# A nanobody against a Cupriavidus surface antigen domain

The residue to meet first is an arginine on one of the target's strands. In the starting model, a nanobody held it by backbone hydrogen bonds, an aromatic ring and a salt bridge. The target was a surface antigen domain-containing protein from Cupriavidus, possibly just one domain of it.

Target sequence: MRQIRSRHARVALLVLVMATAPAHAYFDYFLNGTVIGTLRKDEVPQYIHLYKDALANVPDGGTVPVQFPAVDRRPAITGTLTLERSRMEQGHKCRRVRSDLAQAGRKERWAGWFCQTPDGDWKRQTAKR

Starting nanobody: QVQLVESGGGSVQAGGSLRLSCAASGYIFLIFVMGWFRQAPGKEREGVAALNIDSGRTYYADSVKGRFTVSLDNAKNTVYLQMNSLKPEDTALYYCAASYNPRPDWRRPEEFHYWGQGTQVTVSA

Predicted structure:
């Protein structure tokens, strides 16, 4: 008794149609256009602690490295935080910090002023009307 | 850890007004964008309004332009949504959201890292 199974070719065709759907989520991350926007939720607290430790402890002109390894399809993030200047404003210390980040050939710089709160924490100074 | 607490929801007749508040606390240090989303029963969560904290620029869904205004009180870490000329179509659970992305697609929920529990808005005809 000899039985031939001639229907194996159609299985391979169905697999090819379904393989392309996941790529669109990866593409969306690059459309955001910023390095900092690709931080994962679990990486955000780490970056904030690094920022606040730098504000508290690094002298003007000092730098701190930034490193987040590649995960899934998110390329590694590297760079520095630079403590540029300090000033006193209405009795509280304010400091200017510059971040210089790099990711997969993309470079990004942000800078801003941060002022110390009465409880010793730090808050970003915003210039709004 | 960021905590977002909405308040100010309730029931109102069509044509009425409500002001939602979103008080932010915790690790708000690098939040760049605050957004308002809503979800009606059986529908997907949709972006309503957003504000970039650094620039002050605001964004609105076409369905709410001219009726809704988003604003920030930085001293109180609170974002407001003033909702005027309310319609029955505005009935939804309204969420506050926060993003560390400086330039998110503000309409898309997946671009936001932190969320409140929501506050119900009900507009009767």
């Amino acid at each position: 008794m000899r039985q031939i199974r001639s229907r194996h070719a159609r299985v391979a065709l169905l697999v090819l149609v379904m393989a392309t759907a996941p790529a669109h989520a990866y593409f969306d991350y690059f459309l955001n256009g910023t390095v900092i926007g690709t931080l994962r939720k679990d990486e955000v607290p780490q970056y904030i602690h690094l920022y606040k430790d730098a504000l508290a402890n690094v002298p003007d002109g000092g730098t701190v490295p930034v490193q987040f390894p590649a995960v899934d399809r998110r390329p590694a993030i590297t760079g520095t935080l630079t403590l540029e200047r300090s000033r006193m404003e209405q009795g509280h210390k304010c400091r200017r910090v510059r971040s210089d980040l790099a990711q997969a050939g993309r470079k990004e710089r942000w800078a801003g002023w941060f002022c110390q709160t009465p409880d010793g924490d730090w808050k970003r100074q915003t210039a709004k009307r | 850890q960021v905590q977002l607490v909405e308040s100010g929801g309730g029931s109102v007749q069509a044509g009425g007004s409500l002001r939602l508040s979103c008080a932010a606390s915790g690790y708000i240090f690098l939040i760049f964008v605050m957004g308002w989303f809503r979800q009606a029963p059986g529908k997907e969560r949709e972006g309503v309004a957003a504000l970039n904290i650094d620039s002050g620029r605001t964004y609105y869904a076409d369905s709410v332009k001219g009726r809704f205004t988003v604003s920030l009180d930085n001293a109180k870490n609170t974002v407001y949504l003033q909702m005027n000329s309310l319609k029955p179509e505005d009935t939804a659970l309204y969420y506050c959201a926060a993003s560390y992305n400086p330039r998110p697609d503000w309409r898309r929920p997946e671009e936001f890292h932190y969320w409140g529990q929501g506050t119900q808005v009900t507009v009767s005809a």

Plausible as they may seem, the structures and binding effects here were all predicted, never measured. Numbering runs sequentially along each chain, without an antibody scheme.

That arginine was R124. Nearby, the binder's CDR1 loop lay against target Y47, I48 and Y51 on a helix, while CDR3 reached target T34, I36 and V44. Each mutant was built on the running best and compared with it.

## 1. L30Y + H113D

Binder L30 rested against target Y47, I48 and Y51, and H113 in CDR3 grazed target K41. The mutant ranked worse and was dropped. It gave no reliable pose, so contacts could not explain the result.

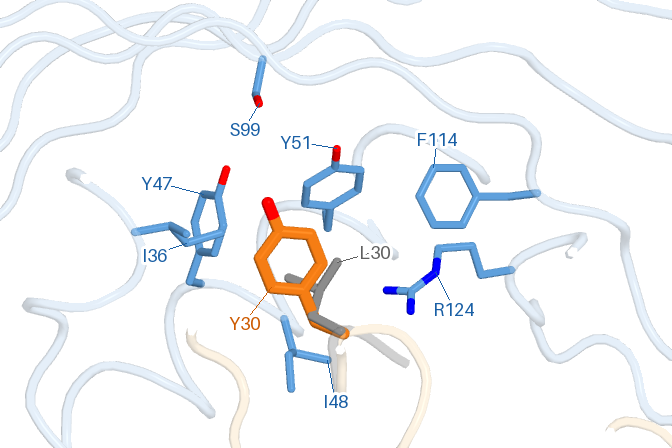
L30Y laid onto the earlier pose near target Y47, I48 and Y51, with the old side chain gray, the new one orange and target residues blue. The close-ups each come from a single predicted structure, whose polar contacts are dashed; a bond that most other predictions lack is treated as absent in the text.

## 2. Y100R

In CDR3, Y100 leaned on target V44. With arginine there, predicted binding was essentially unchanged, and the start remained the running best. R100 kept V44 and hydrogen-bonded to the backbone of target G37 and L39, a gain perhaps offset by binder L30 leaving target Y51.

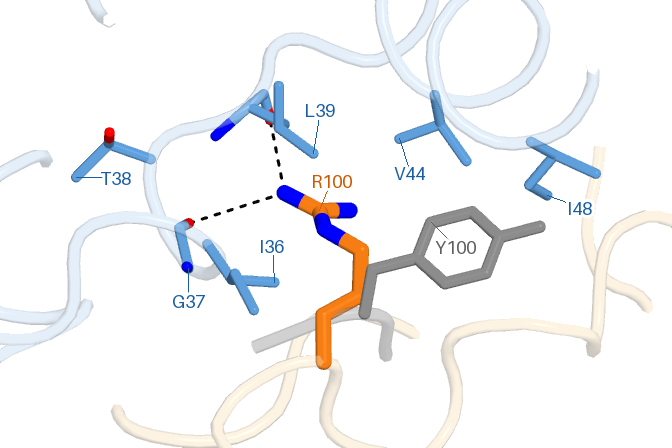
Y100R beside target G37, L39 and V44.

## 3. F29L + N101H

In CDR1, F29 sat among target I48, Y51, K52, F114 and W122, while N101 in CDR3 brushed target N32, T34 and G37. Predicted affinity increased, making this the running best. L29 kept those neighbours and added target K123, H101 lay against target T34, and binder L30 gained target I36 and F114. The smaller leucine may have let CDR1 settle closer.

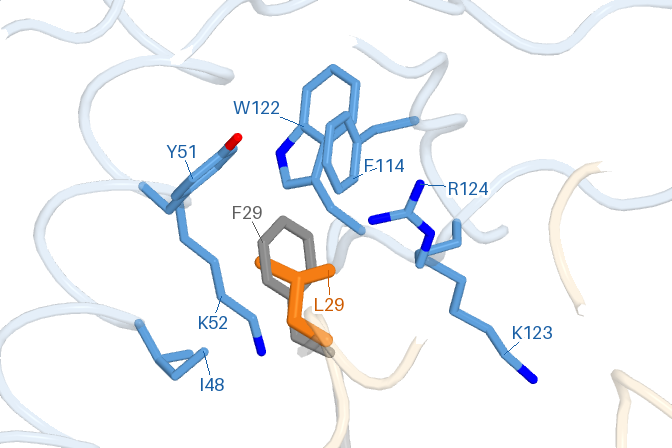
F29L among target I48, Y51, F114 and W122.

## 4. H101N

This mutation returned binder H101, which touched target T34, to asparagine. The mutant ranked about the same, so histidine stayed. N101 hydrogen-bonded to T34, and binder Y100 to the backbone of target L39. Since either residue served at 101, the previous gain probably came from F29L.

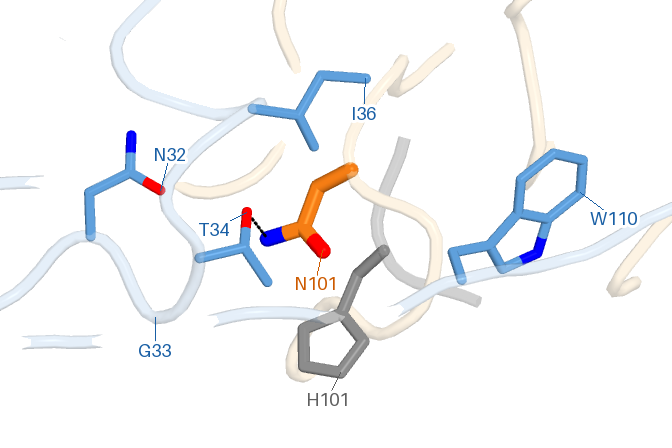
H101N near target N32, G33 and T34.

## 5. H101N + E111R

The same reversal beside target T34 now came with a mutation at CDR3's E111, which skimmed target N32. Predicted binding was far stronger, and both mutations entered the running best. R111 lay against target L31, N101 hydrogen-bonded to target N32 and T34, and D54 in CDR2 gained target W110. Because H101N alone had made no difference, E111R looked decisive, perhaps by anchoring the loop where asparagine could bond well.

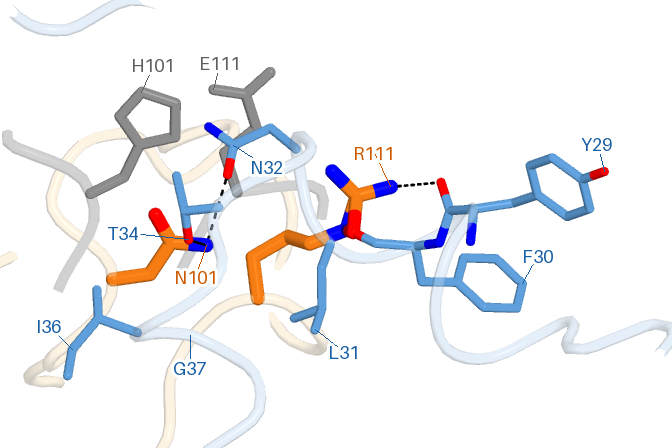
H101N + E111R with target L31, N32 and T34.

## 6. R103T + D105S

Within CDR3, R103 rested on target T34, and D105 had no lasting partner. This pair underperformed in silico and was set aside. S105 gained a hydrogen bond to target N32, but T103 only grazed N32 and T34. The new bond may not have repaid the loss of the long arginine.

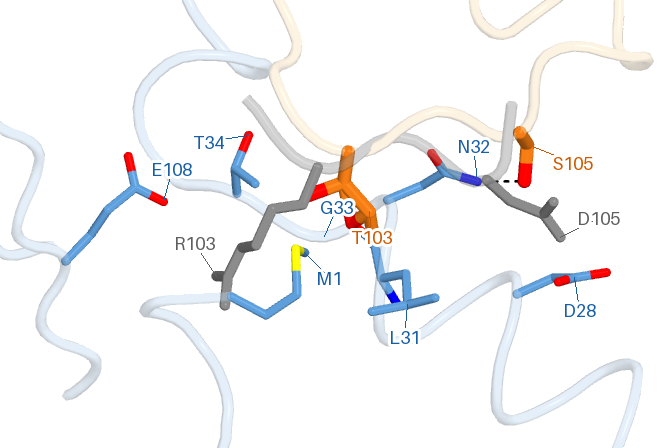
R103T + D105S near target N32, G33 and T34.

## 7. R103M + P104E

Binder R103, on target T34, changed again, now with P104, which made no stable contact. Predicted affinity decreased. Neither new residue engaged the target, and hydrogen bonds from binder L29 to target R124 and binder D54 to target W110 disappeared. Losing a positive charge or a stiffening proline could have been responsible.

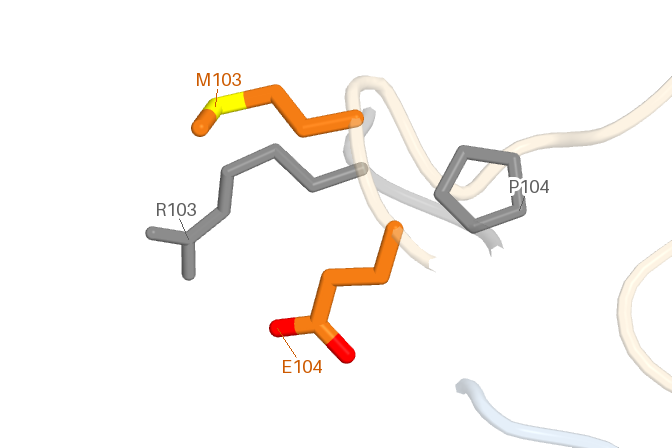
R103M + P104E, with the old binder laid onto the new pose and no target residue close enough to draw.

## 8. N101Y

Binder N101 hydrogen-bonded to target N32 and T34 and fitted against G37. Tyrosine was predicted to bind far worse. It lost both bonds and merely brushed target Y29, G33, T34 and G37. Its ring was probably too large for a spot that had accepted asparagine and histidine.

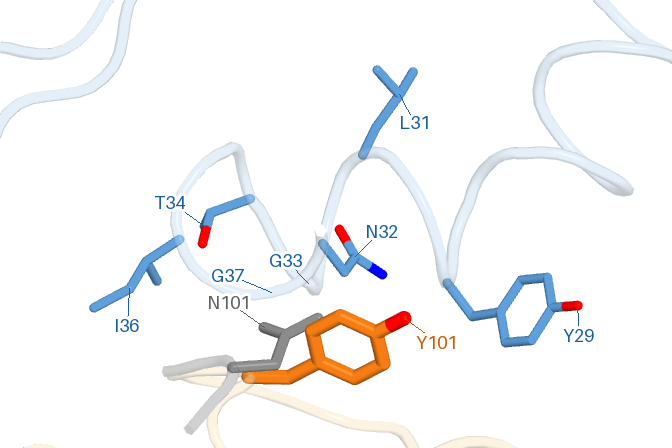
N101Y beside target Y29, N32, T34 and G37.

## 9. Y27E + Y100F

Y27 in CDR1 covered target P45 and I48. Binder Y100 touched target I36, G37, L39 and V44 and hydrogen-bonded to the L39 backbone. The mutant ranked worse. E27 hardly reached the helix, and F100, lacking a hydroxyl, kept only V44. Either loss could have accounted for the decline.

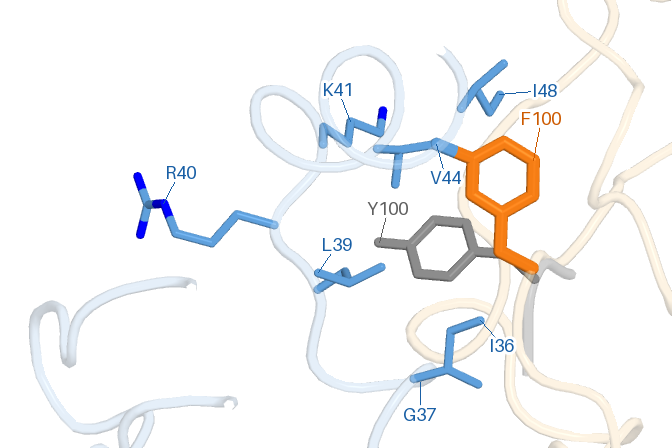
Y100F with target I36, G37, L39 and V44.

## 10. Y100R + R111E

Binder Y100 lay between target I36 and V44, and binder R111 against target L31. Predicted binding was weaker. R100 again bonded to the backbone of target G37 and L39, but E111 nearly lost L31, and binder N101 lost its bond to target T34. As Y100R had been neutral earlier, the charge reversal at 111 was the likelier cause.

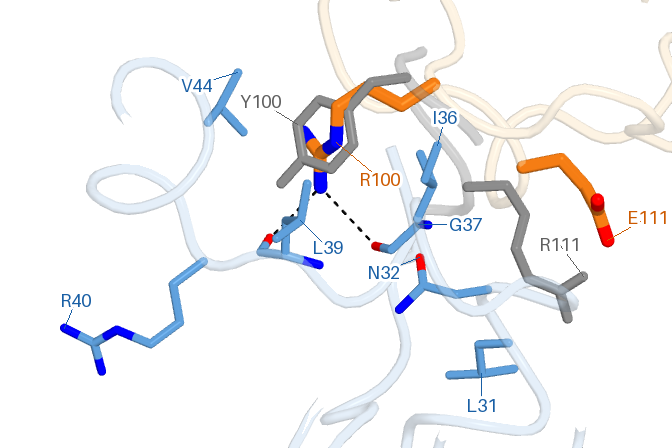
Y100R + R111E near target L31, G37 and L39.

## 11. D54S + Y100I

Binder D54 formed a salt bridge with target R124 and a hydrogen bond with target W110, while binder Y100 bonded to the backbone of target L39. Predicted affinity decreased sharply. S54 retained only a backbone bond to target A127, and I100 touched target I36 and V44 without bonding. Removing polar anchors from both loops probably hurt, though their shares could not be separated.

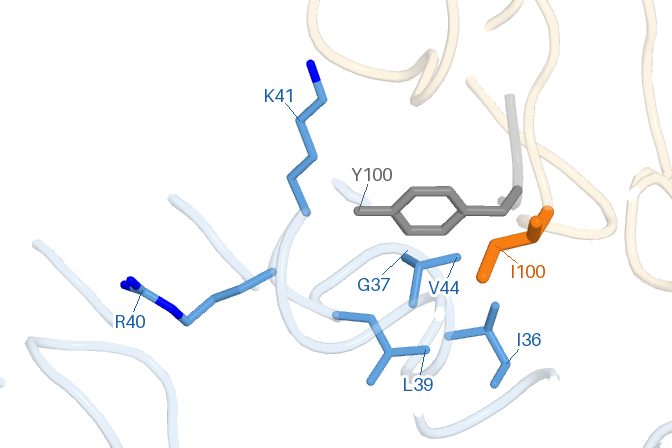
Y100I beside target I36, L39 and V44.

## 12. S55Y

S55 in CDR2 made glancing contact with target A127. The mutant ranked level with the running best and was not kept. Tyrosine touched A127 just as lightly, suggesting an edge position with room to spare and little to grip.

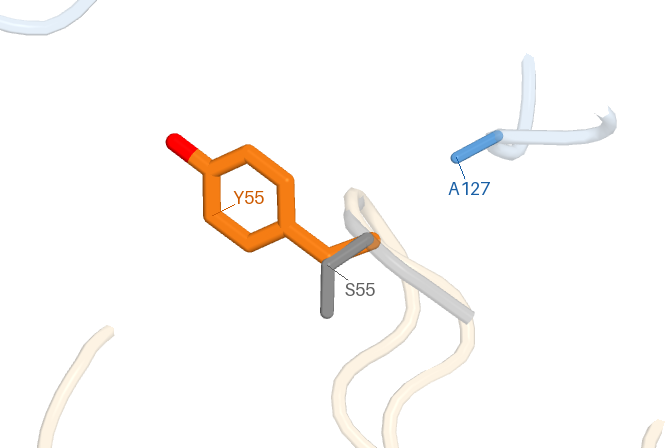
S55Y next to target A127.

## 13. I28L + N101L

Binder I28 skimmed target I48, and binder N101 held target N32 and T34. This mutant underperformed badly in silico. L28 had no stable contact, L101 touched T34 without hydrogen bonds, and binder Y100 lost its bond to target L39. A greasy side chain in the polar spot at 101 seemed the likelier problem, although I28L was never tested alone.

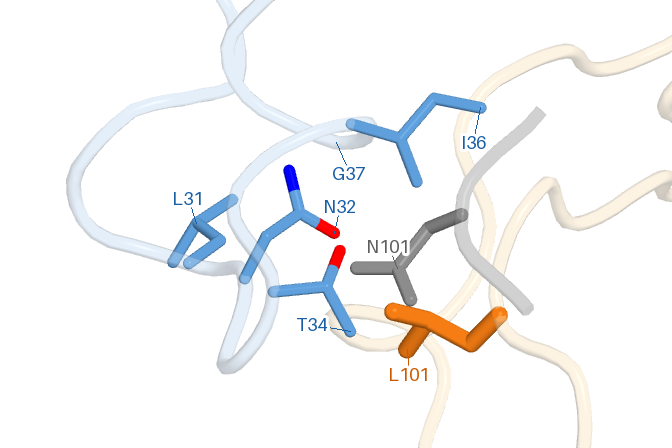
N101L with target N32, T34 and G37.

## 14. L30F

Back in CDR1, L30 sat against target Y47, I48, Y51 and F114. Phenylalanine was predicted to bind better and joined the running best. It kept those partners and added target I36 and W110, although binder D54 let go of W110. The larger ring apparently filled the hydrophobic space between helices and strands. Tyrosine had fared worse here, but it brought a hydroxyl and a second mutation.

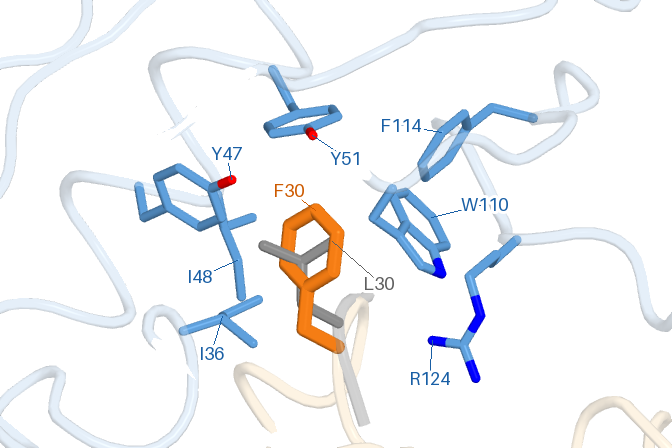
L30F among target I36, Y47, Y51, W110 and F114.

## 15. R103M

By now, binder R103 only brushed target N32, G33 and T34. Methionine ranked worse and was discarded. It still grazed N32 and T34, so the contacts did not explain the drop. A longer-range effect of the positive charge was one possibility.

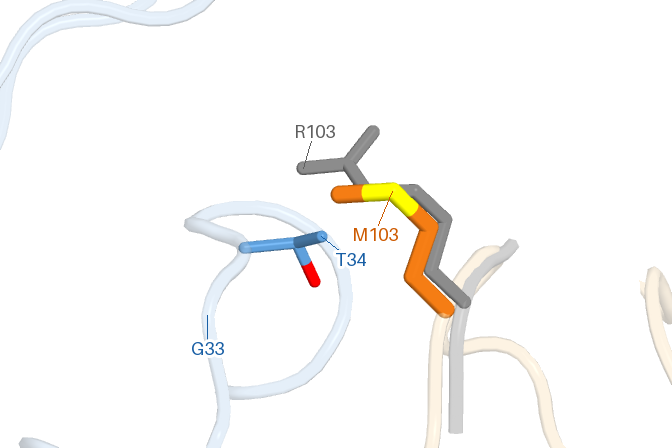
R103M near target G33 and T34.

## 16. F32L + N101D

F32 in CDR1 lay against target W110 and R124, and binder N101 bonded to target T34 and the N32 backbone. Predicted binding was much weaker. L32 lost W110, D101 lost both hydrogen bonds, and binder I31 lost its backbone bond to R124. Aspartate lacks asparagine's donor group, which may have mattered, but so may the missing ring at 32.

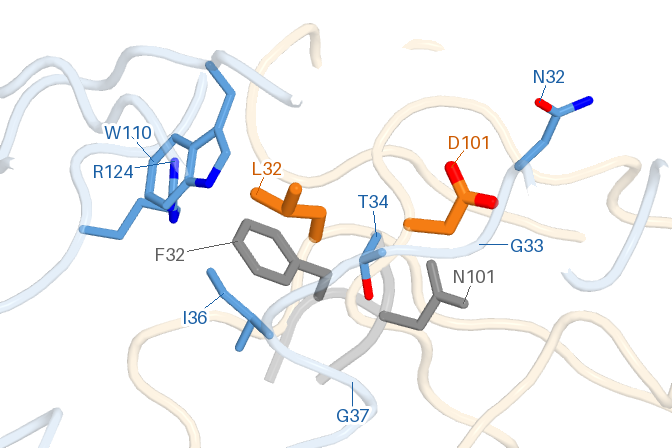
F32L + N101D with target N32, T34, W110 and R124.

## 17. Y27F

Binder Y27 rested on target P45 and I48, and this mutation removed its hydroxyl. The mutant ranked far worse. F27 kept only I48, binder F30 lost target I36 and W110, and binder L29 no longer pressed against target R124. No hydrogen bond from the hydroxyl to the target had been seen, so it may have helped indirectly, by positioning CDR1.

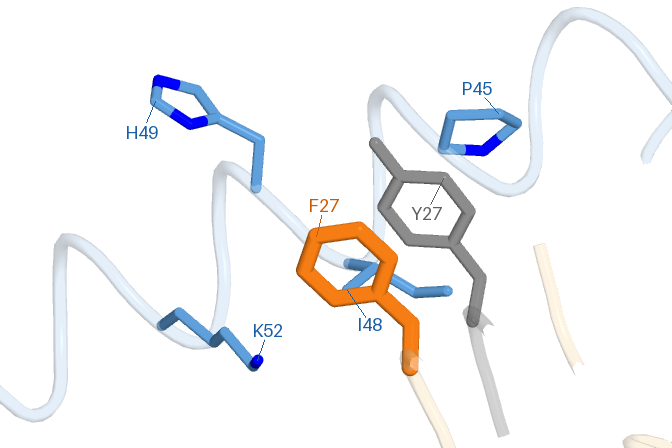
Y27F beside target P45 and I48.

## What this target wants

The overall best was mutant 14, carrying F29L + L30F + E111R. It ranked far better than the start, and its interface was predicted with confidence.

Final nanobody: QVQLVESGGGSVQAGGSLRLSCAASGYILFIFVMGWFRQAPGKEREGVAALNIDSGRTYYADSVKGRFTVSLDNAKNTVYLQMNSLKPEDTALYYCAASYNPRPDWRRPERFHYWGQGTQVTVSA

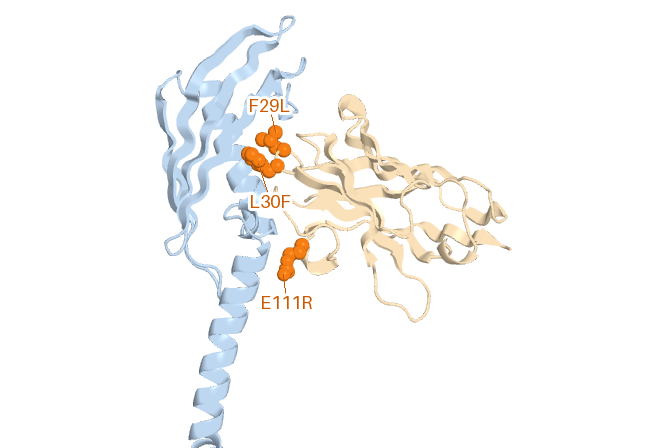
The final complex, with the target pale blue, the binder pale orange and side chains that differ from the start as orange spheres.

The predictions favored a hydrophobic CDR1 fitted between the target's helices and strands: tyrosine at 27 on target P45 and I48, leucine at 29, and phenylalanine at 30 among the target's aromatics. Binder F32, D54 and the CDR1 backbone held target R124, though those two side chains were only changed in double mutants.

In CDR3, they favored a long hydrogen-bond donor at 100 for the backbone of target L39, and a compact, neutral, polar residue at 101 beside target T34. Arginine was preferred at 111, against target L31, and at 103 despite its faint contacts.

The clearest things to avoid were a bulky tyrosine at 101 and removal of the hydroxyl at 27. Mutants with leucine or aspartate at 101, or a nonpolar residue at 100, were also predicted to bind worse, though each carried a second mutation.